# Nanobody replacements at the surface of an SGNH/GDSL hydrolase

The starting design was a 126-residue nanobody (VHH) directed at an SGNH/GDSL hydrolase family protein from Actinomycetes. It had no reliably predicted position on the target. All structures and binding changes described here were computed from models of the interface, and none was measured.

Target sequence: MIRRAHDHGLQALGATILPFEGDSLGFYTPEREAARQALNRWIRTSGAYDGVVDFDAAVRDPQHPGRLLAAYDSGDGLHPNDAGMAAMAQAFPLKLLRR

Starting nanobody: EVQLVESGGGLVQPGGSLRLSCAASGRTFSTYNMAWFRQAPGQEREFVAGISSKGFMTLYADSVRGRFTNSRDNSKNTLYLQMNSLRAEDTAVYYCAAGAGDDIERVEEEENIDYWGQGTLVTVSS

Predicted complex (target, then binder):
């Protein structure tokens, strides 16, 4: 439930972890991708959060889900460019920041 | 205009699962935030789950989080509710709902809903 400070309850939003296959830092391994997917599955379905913002789904390549969509990639396989940041902002309504 | 038709309701034992679908007719499905509401006998209709128009933000009522998963497929104009670990108190008529605007939290309030389905009955029999 997203009942804000009016109820004196805590509001918790979970966010999924962005993909990083092909990153220029060499951080990616298949084991780290499996861990990312497991943690994202937990974030999406665990019930730990009042709501979930799925940044992973918003910026990933649907044909290669371990990678950023090329149009959103700043060029290092890790950081979103301006278009990717805008897509993340559209996935997370600014009004929720004022709650 | 949008028409919403729910399906997938039925009788299930406690601890069981059901998957509800809501088929939308209309070319603007992808512009609506969507929600599930439910109404148990003798109770007011209550919010269950919401999902943003692009599907990237989801909200859940406390009573269902961790058990229910709301999702949508905009290419098929369909909203889904996966209900797991069902309890007797989940017995209700479940309604698909659509609300316009950018603010997903608005679909938590019944007065902000523009279109309603007819409902599908879910019975969890102890």
């Amino acid at each position: 439930m997203i009942r804000r400070a009016h109820d004196h309850g805590l509001q918790a939003l979970g966010a999924t972890i962005l993909p990083f296959e092909g990153d220029s830092l060499g951080f990616y391994t298949p084991e780290r991708e499996a861990a990312r997917q497991a943690l994202n599955r937990w974030i999406r379905t665990s019930g730990a959060y009042d709501g979930v913002v799925d940044f992973d789904a918003a910026v990933r390549d649907p044909q290669h889900p371990g990678r950023l969509l090329a149009a959103y990639d700043s060029g290092d396989g890790l950081h979103p460019n301006d278009a990717g940041m805008a897509a993340m902002a559209q996935a997370f309504p600014l009004k929720l920041l004022r709650r | 205009e949008v028409q919403l038709v729910e399906s997938g309701g039925g009788l299930v034992q406690p601890g069981g699962s059901l998957r509800l679908s809501c088929a939308a007719s209309g070319r603007t499905f992808s512009t609506y935030n969507m929600a599930w509401f439910r109404q148990a006998p003798g109770q007011e209709r209550e919010f269950v789950a919401g999902i943003s128009s692009k599907g990237f933000m989801t909200l859940y009522a406390d009573s269902v989080r961790g058990r229910f998963t709301n999702s949508r497929d905009n290419s098929k104009n369909t909203l889904y509710l996966q209900m797991n670990s069902l309890r007797a108190e989940d017995t209700a008529v479940y309604y698909c709902a659509a609300g316009a605007g950018d603010d997903i939290e608005r679909v938590e309030e019944e007065e902000n809903i523009d279109y309603w389905g007819q409902g599908t009955l879910v019975t969890v029999s102890s």

Residues are numbered sequentially along each chain, without an antibody numbering scheme. Every replacement was made in the binder, and each candidate was compared with the parent sequence, meaning the best design up to that point.

## The CDR2 loop

The first candidate carried Phe56Met, in CDR2. Without a settled pose, no target partner could be assigned to the phenylalanine. The predicted outcome was a loss of binding. The methionine variant could not be placed with confidence either, so no contact explained the difference, and Phe56 was retained.

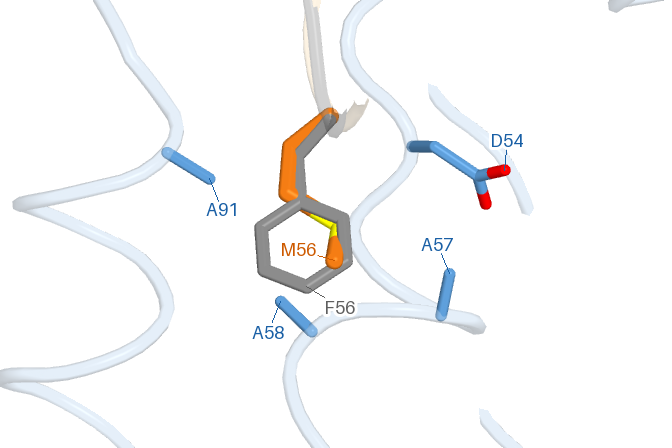
Phe56Met near target Asp54, Ala57, Ala58 and Ala91, with the old side chain in gray, the new one in orange and target residues in blue. Here and below, any dashes link polar atoms that lie close in one sampled model; some don't hold up in repeat predictions, and the text doesn't count them.

Phe56Asp put a small, negatively charged side chain in place of the same unplaced ring. After this replacement, the binder was modelled to hold the target more loosely than the parent sequence did. The pose remained uncertain. Taken with the methionine result, this tentatively suggested a preference for the aromatic ring.

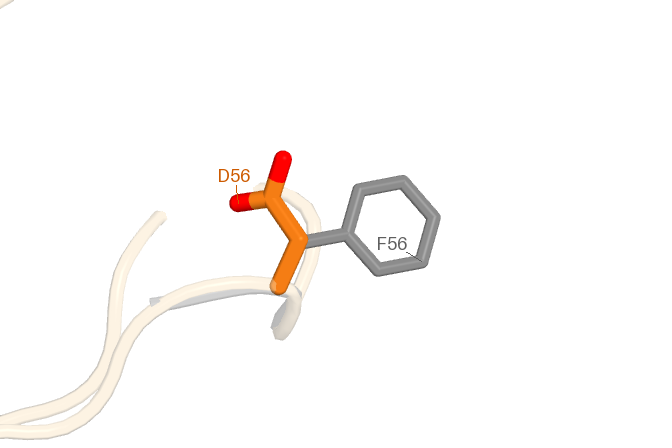
Phe56Asp, with the old binder laid onto the new pose and no target residue close enough to draw.

Thr58Met changed another CDR2 residue with no assignable contacts. When it was introduced, binding was predicted to improve. A defined pose emerged, in which Met58 formed a backbone-to-backbone hydrogen bond with Val52, on a target strand, and packed against that residue. Threonine has the same backbone groups, so the gain probably came from the longer, nonpolar side chain helping to seat the loop. This candidate became the parent sequence.

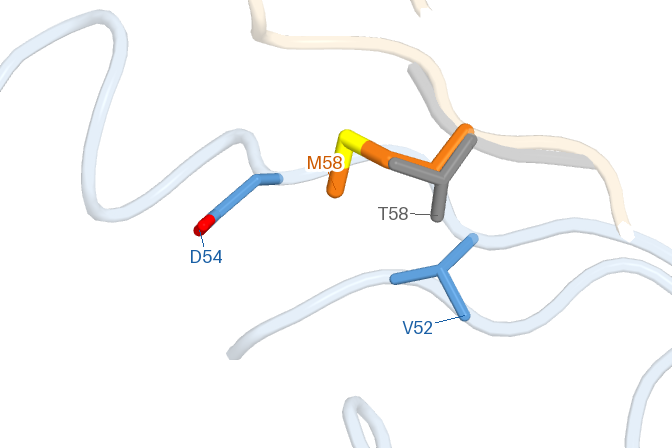
Thr58Met beside target Val52 and Asp54.

Phe56Val + Met58Thr altered two residues of the seated loop. Phe56 had shared a backbone hydrogen bond with target Asp54 and rested on the helical target residues Ala57, Ala58 and Ala91, while Met58 had engaged target Val52. The computed outcome was a large loss of binding, and the pose became uncertain again. Restoring threonine undid the previous gain, and valine would cover less of the alanine patch than a ring, but their effects were not separated. Both were discarded.

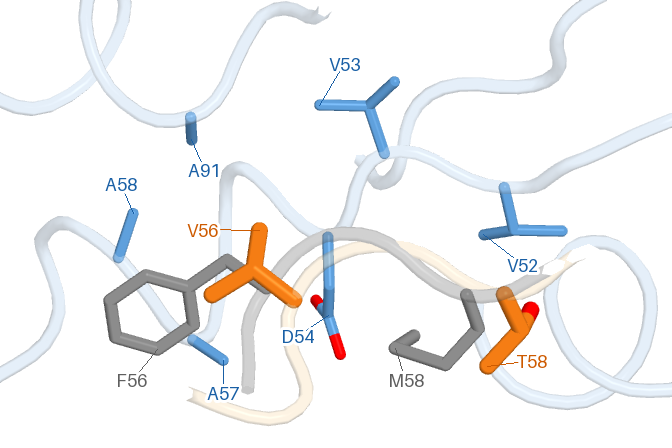
Phe56Val + Met58Thr, with target Val52, Val53, Asp54, Ala57, Ala58 and Ala91.

Leu59Ser replaced a CDR2 leucine that only grazed target Asp50 and Gly51. The resulting binder was predicted to hold on far more loosely than the parent sequence, and it had no dependable pose. Such light contacts did not account for so large an effect. Nonpolar bulk here may have supported the binder's own loop, and leucine was kept.

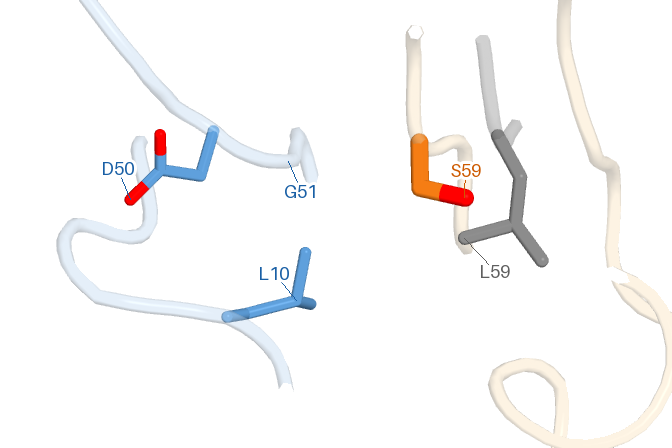
Leu59Ser near target Leu10, Asp50 and Gly51.

Lys54Phe exchanged a CDR2 lysine that hydrogen-bonded to Gln90, on a target helix. With this replacement, modelled binding weakened sharply and the binder could no longer be placed. Phenylalanine cannot donate the side-chain hydrogen bond, and its rigid ring may have fitted poorly beside the polar glutamine. It was not adopted.

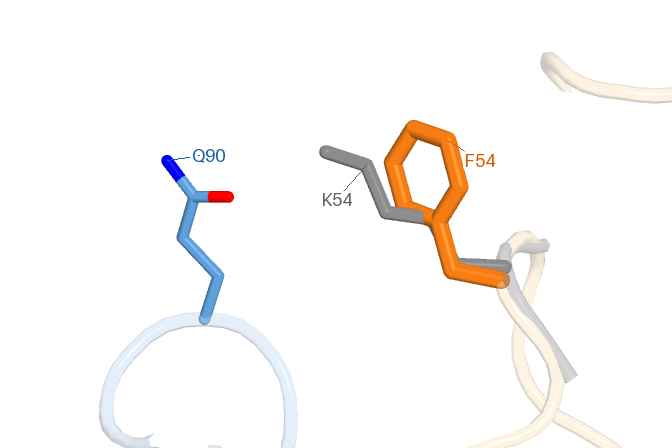
Lys54Phe beside target Gln90, with the variant laid onto the earlier design's pose.

Lys54Arg offered a different partner to target Gln90 in place of the hydrogen-bonding lysine. The outcome was no real change in predicted binding. Arginine preserved the bond and also packed against the glutamine, suggesting that either long, positively charged donor could serve. Lys54 stayed in the parent sequence.

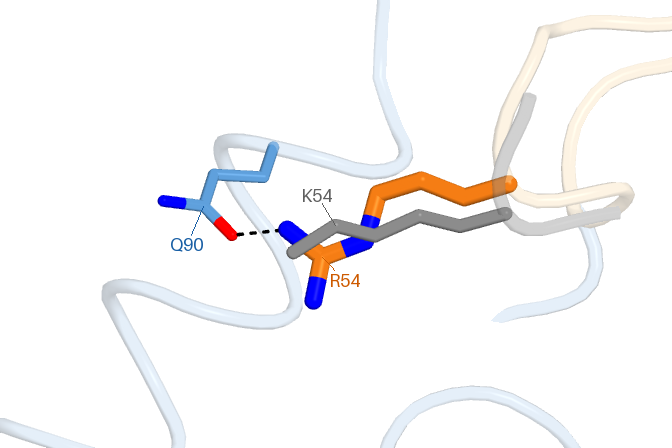
Lys54Arg beside target Gln90.

Phe56Asn + Glu108Asp combined changes in CDR2 and CDR3. Phe56 had lain on the target's three alanines and bonded through its backbone to target Asp54, whereas Glu108 had no persistent partner. The model had this binder gripping much more loosely than the parent sequence, with no reliable pose. A small polar residue on the alanine patch was a plausible cause, consistent with the other replacements of Phe56, although Asp108 may have contributed. Neither was carried forward.

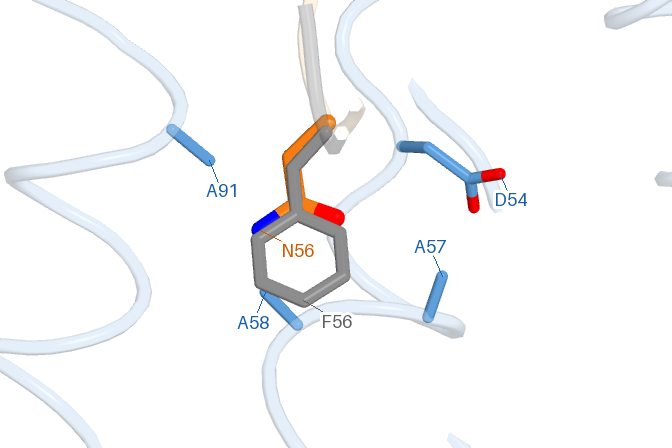
The Phe56Asn replacement, with target Asp54, Ala57, Ala58 and Ala91.

## The CDR3 loop

Glu105Leu removed a CDR3 carboxylate whose side chain had packed against target Leu96 and Arg99. Once it was introduced, binding was predicted to strengthen. Leu105 lay against target Leu10 and Leu96, two nonpolar neighbours that probably suited it better than they suited glutamate.

The charged contacts also shifted. Binder Asp102 took over a salt bridge to target Lys95 from binder Asp103. Target Asp50 lost its salt bridge with binder Arg65, but was also no longer close to the like charge of binder Asp62. The gain may therefore have involved more than local packing. This candidate became the parent sequence.

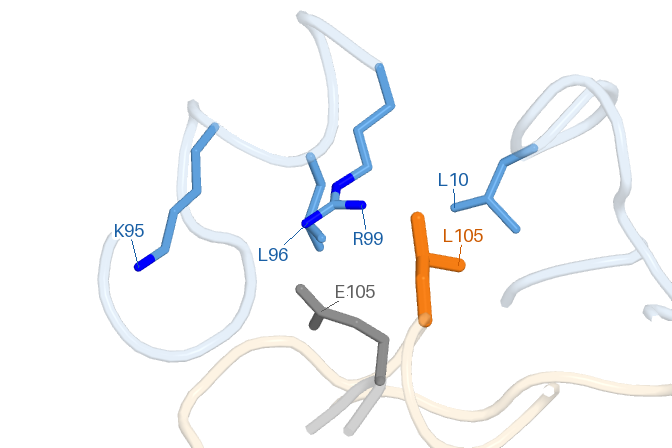
Glu105Leu among target Leu10, Lys95, Leu96 and Arg99.

Glu111Gln neutralized a CDR3 residue that made no lasting contact with the target. Its computed outcome was essentially unchanged binding. The glutamine found no steady partner either, so this charge appeared to matter little to the interface. The parent sequence was retained.

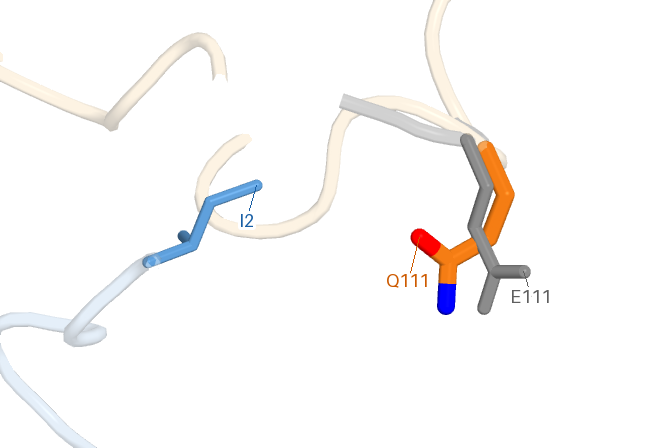
Glu111Gln, with target Ile2.

Glu108Thr shortened a CDR3 residue that, in the current parent sequence, hydrogen-bonded to and packed against target His6. Afterwards the binder was predicted to hold the target far more loosely, and its position became uncertain. The short, branched threonine may have been unable to reach this part of the target, or may have disturbed the loop. It was discarded.

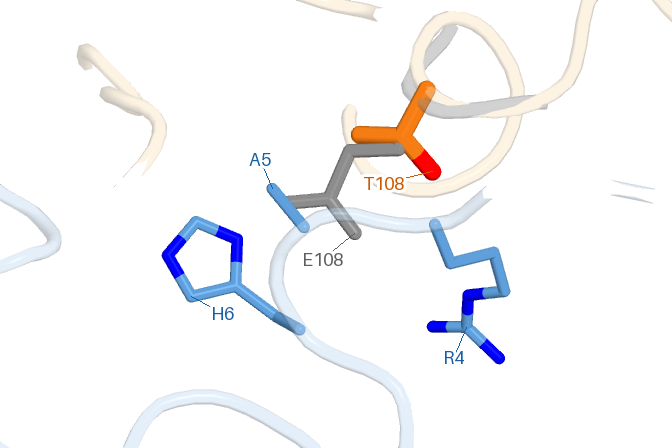
Glu108Thr near target Arg4, Ala5 and His6, with the variant laid onto the earlier design's pose.

## Across CDR2 and CDR3

Met57Leu + Glu108Lys changed both loops. Met57, in CDR2, had packed against target Val53 and Phe92, and Glu108 had engaged target His6. With both introduced, modelled binding improved. Leu57 kept the same two nonpolar partners, while Lys108 hydrogen-bonded to the backbone of target Gly9. Binder Leu105 also gained packing on that glycine, and binder Met58 lost its packing on target Val52.

Neither replacement was tested alone, so the gain belonged to the pair. Since glutamate and lysine both found partners from position 108, while variants with aspartate or threonine lost the pose, reach may have mattered more there than the sign of the charge. Both replacements entered the parent sequence.

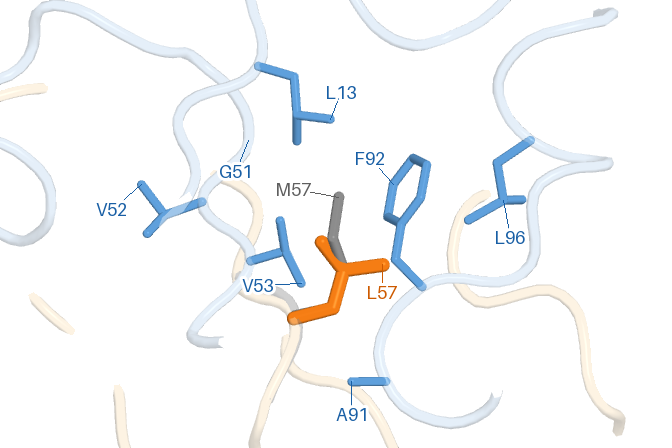
The Met57Leu replacement, with nearby target residues including Val53, Phe92 and Leu96.

Leu57Ala + Asp102Pro replaced the leucine on target Val53 and Phe92 and the CDR3 aspartate paired with target Lys95. The predicted outcome was a large loss of binding. Ala57 only brushed target Val52, Val53 and Ala91, and Pro102 had no steady contact. Binder Met58 regained its packing on target Val52, but binder Asp103 and Leu105 both lost contact with target Arg99, and binder Arg65 lost a hydrogen bond to the backbone of target Tyr49. Reduced nonpolar packing, the missing charge and proline's constraint on the loop could all have contributed. The pair was rejected.

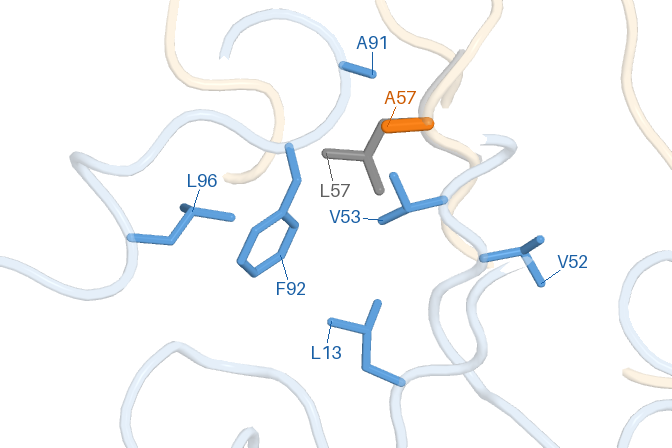
The Leu57Ala replacement, with nearby target residues including Val52, Val53, Ala91 and Phe92.

Glu109His changed a CDR3 residue with no stable target partner. The variant was modelled to hold on about as tightly as the parent sequence. Histidine likewise made no lasting contact, which suggested that the position lay outside the working interface. Glu109 was kept.

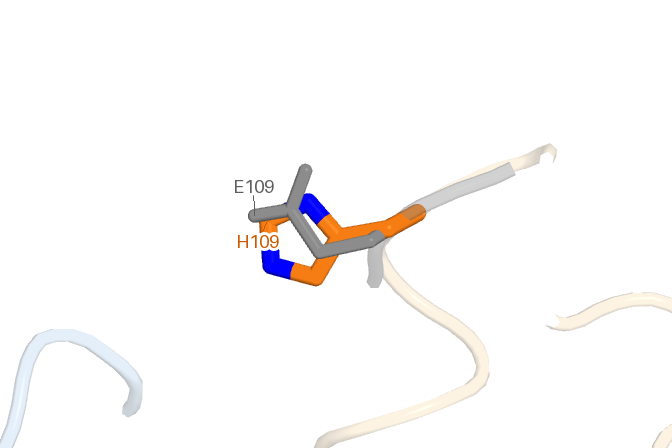
Glu109His, with no target residue close enough to draw.

Leu59Ile altered the branching of the CDR2 residue that now lightly touched target Leu10, Asp50 and Gly51. With it in place, predicted binding stayed about the same. Ile59 packed against target Leu10, while binder Lys108 lost its bond to target Gly9, and these changes may have offset each other. Unlike serine, isoleucine preserved the nonpolar bulk that this position seemed to need. The parent sequence did not change.

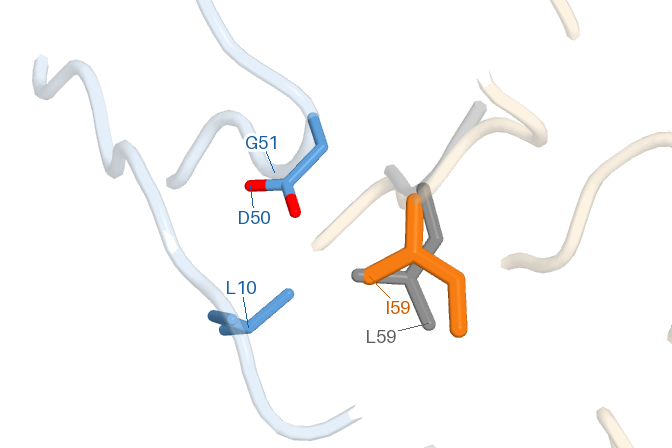
Leu59Ile near target Leu10, Asp50 and Gly51.

Ala100Gly + Glu109His changed two CDR3 residues, neither in steady contact with the target. The computed outcome was no appreciable change in binding, and neither new residue acquired a partner. Because Glu109His had been neutral alone, removing the methyl group at position 100 appeared to be tolerated too. Neither replacement was retained.

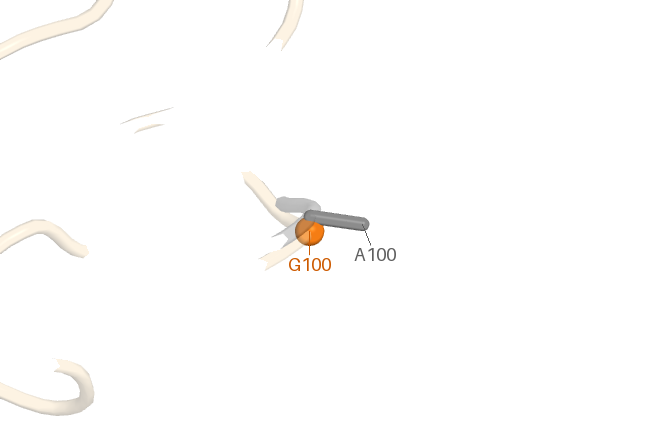
The Ala100Gly replacement, with no target residue close enough to draw.

Met58Asn + Asp103Ser replaced the methionine whose backbone bonded to target Val52 and the CDR3 aspartate that formed a salt bridge with target Arg99. This binder was predicted to hold the target much more loosely than the parent sequence. Asn58 preserved the backbone bond, but Ser103 merely skimmed target Lys95 and Leu96, and binder Leu105 lost its packing on target Arg99.

Binder Leu57 and Ile104 gained packing on target Leu96, as did binder Asp102 on target Lys95, without making up the loss. Release of Arg99 was a plausible cause, though a polar residue at position 58 could also have been costly. Both replacements were discarded.

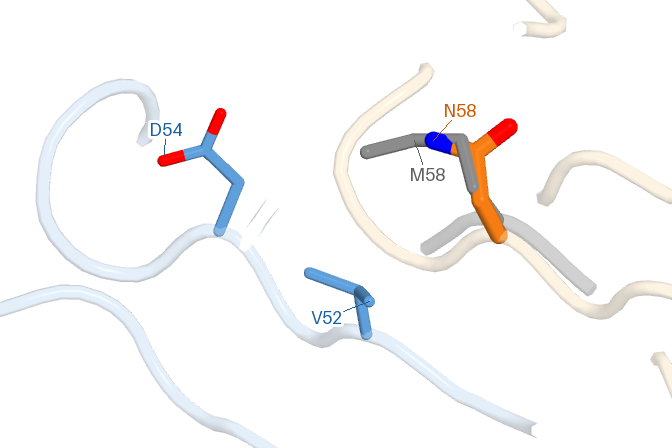
The Met58Asn replacement beside target Val52 and Asp54.

Leu105Trp enlarged the CDR3 residue that packed against target Gly9, Leu10, Leu96 and Arg99. When it was introduced, binding was predicted to weaken. Trp105 kept target Leu96 but exchanged the other partners for target His8, Leu13 and Phe92, and binder Lys108 lost its bond to target Gly9. Elsewhere, binder Met58 packed on target Val52, binder Asp103 packed on target Leu96, and binder Arg65 formed a salt bridge with target Asp50. The bulky indole probably shifted CDR3 out of an arrangement that leucine fitted better, so Leu105 was kept.

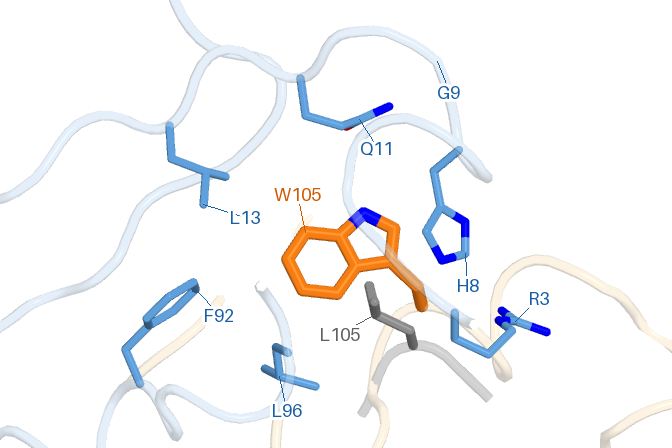
Leu105Trp, with nearby target residues including His8, Gly9, Leu13, Phe92 and Leu96.

## The assembled interface

The best design overall carried Met57Leu + Thr58Met + Glu105Leu + Glu108Lys. It was predicted to bind far better than the starting design, with an interface modelled at moderate confidence.

Final nanobody: EVQLVESGGGLVQPGGSLRLSCAASGRTFSTYNMAWFRQAPGQEREFVAGISSKGFLMLYADSVRGRFTNSRDNSKNTLYLQMNSLRAEDTAVYYCAAGAGDDILRVKEEENIDYWGQGTLVTVSS

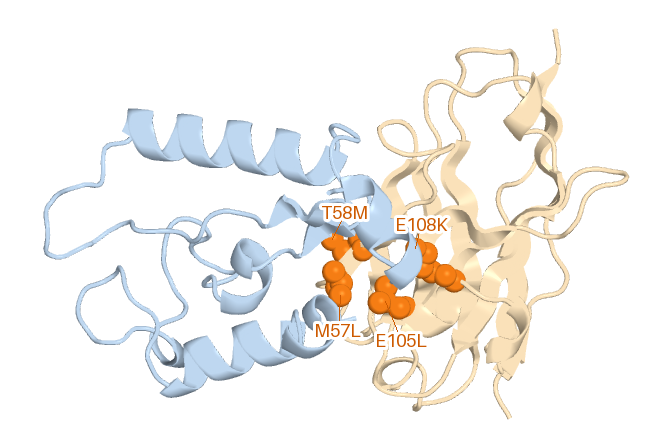
The whole final complex, with the target in pale blue, the binder in pale orange and side chains that differ from the start as orange spheres.

The predictions favored a binder that ran CDR2 along the target strand around Val52. Backbone hydrogen bonds joined binder Phe56, Met58 and framework Tyr60 to target Asp54, Val52 and Asp50, respectively. Framework Arg65 bonded to the backbone of target Gly47, Ala48 and Tyr49, although neither framework residue was varied. The preferred side chains in this stretch were nonpolar: phenylalanine at 56 over target Ala57, Ala58 and Ala91, leucine at 57 against target Val53 and Phe92, methionine at 58, and leucine or isoleucine at 59. Binder position 54 accepted lysine or arginine, although its bond to target Gln90 was not among the final contacts.

In CDR3, the predictions favored leucine at 105 against target Gly9, Leu10, Leu96 and Arg99, aspartates at 102 and 103 facing target Lys95 and Arg99, and a long polar residue at 108, here lysine reaching target Gly9. Support for positions 57, 102 and 103 came only from paired replacements, and the changes tried at 100, 109 and 111 made little difference. The models argued against small or polar residues at binder positions 56 to 59, phenylalanine at 54, loss of the two aspartates, a short side chain at 108, and either glutamate or tryptophan at 105.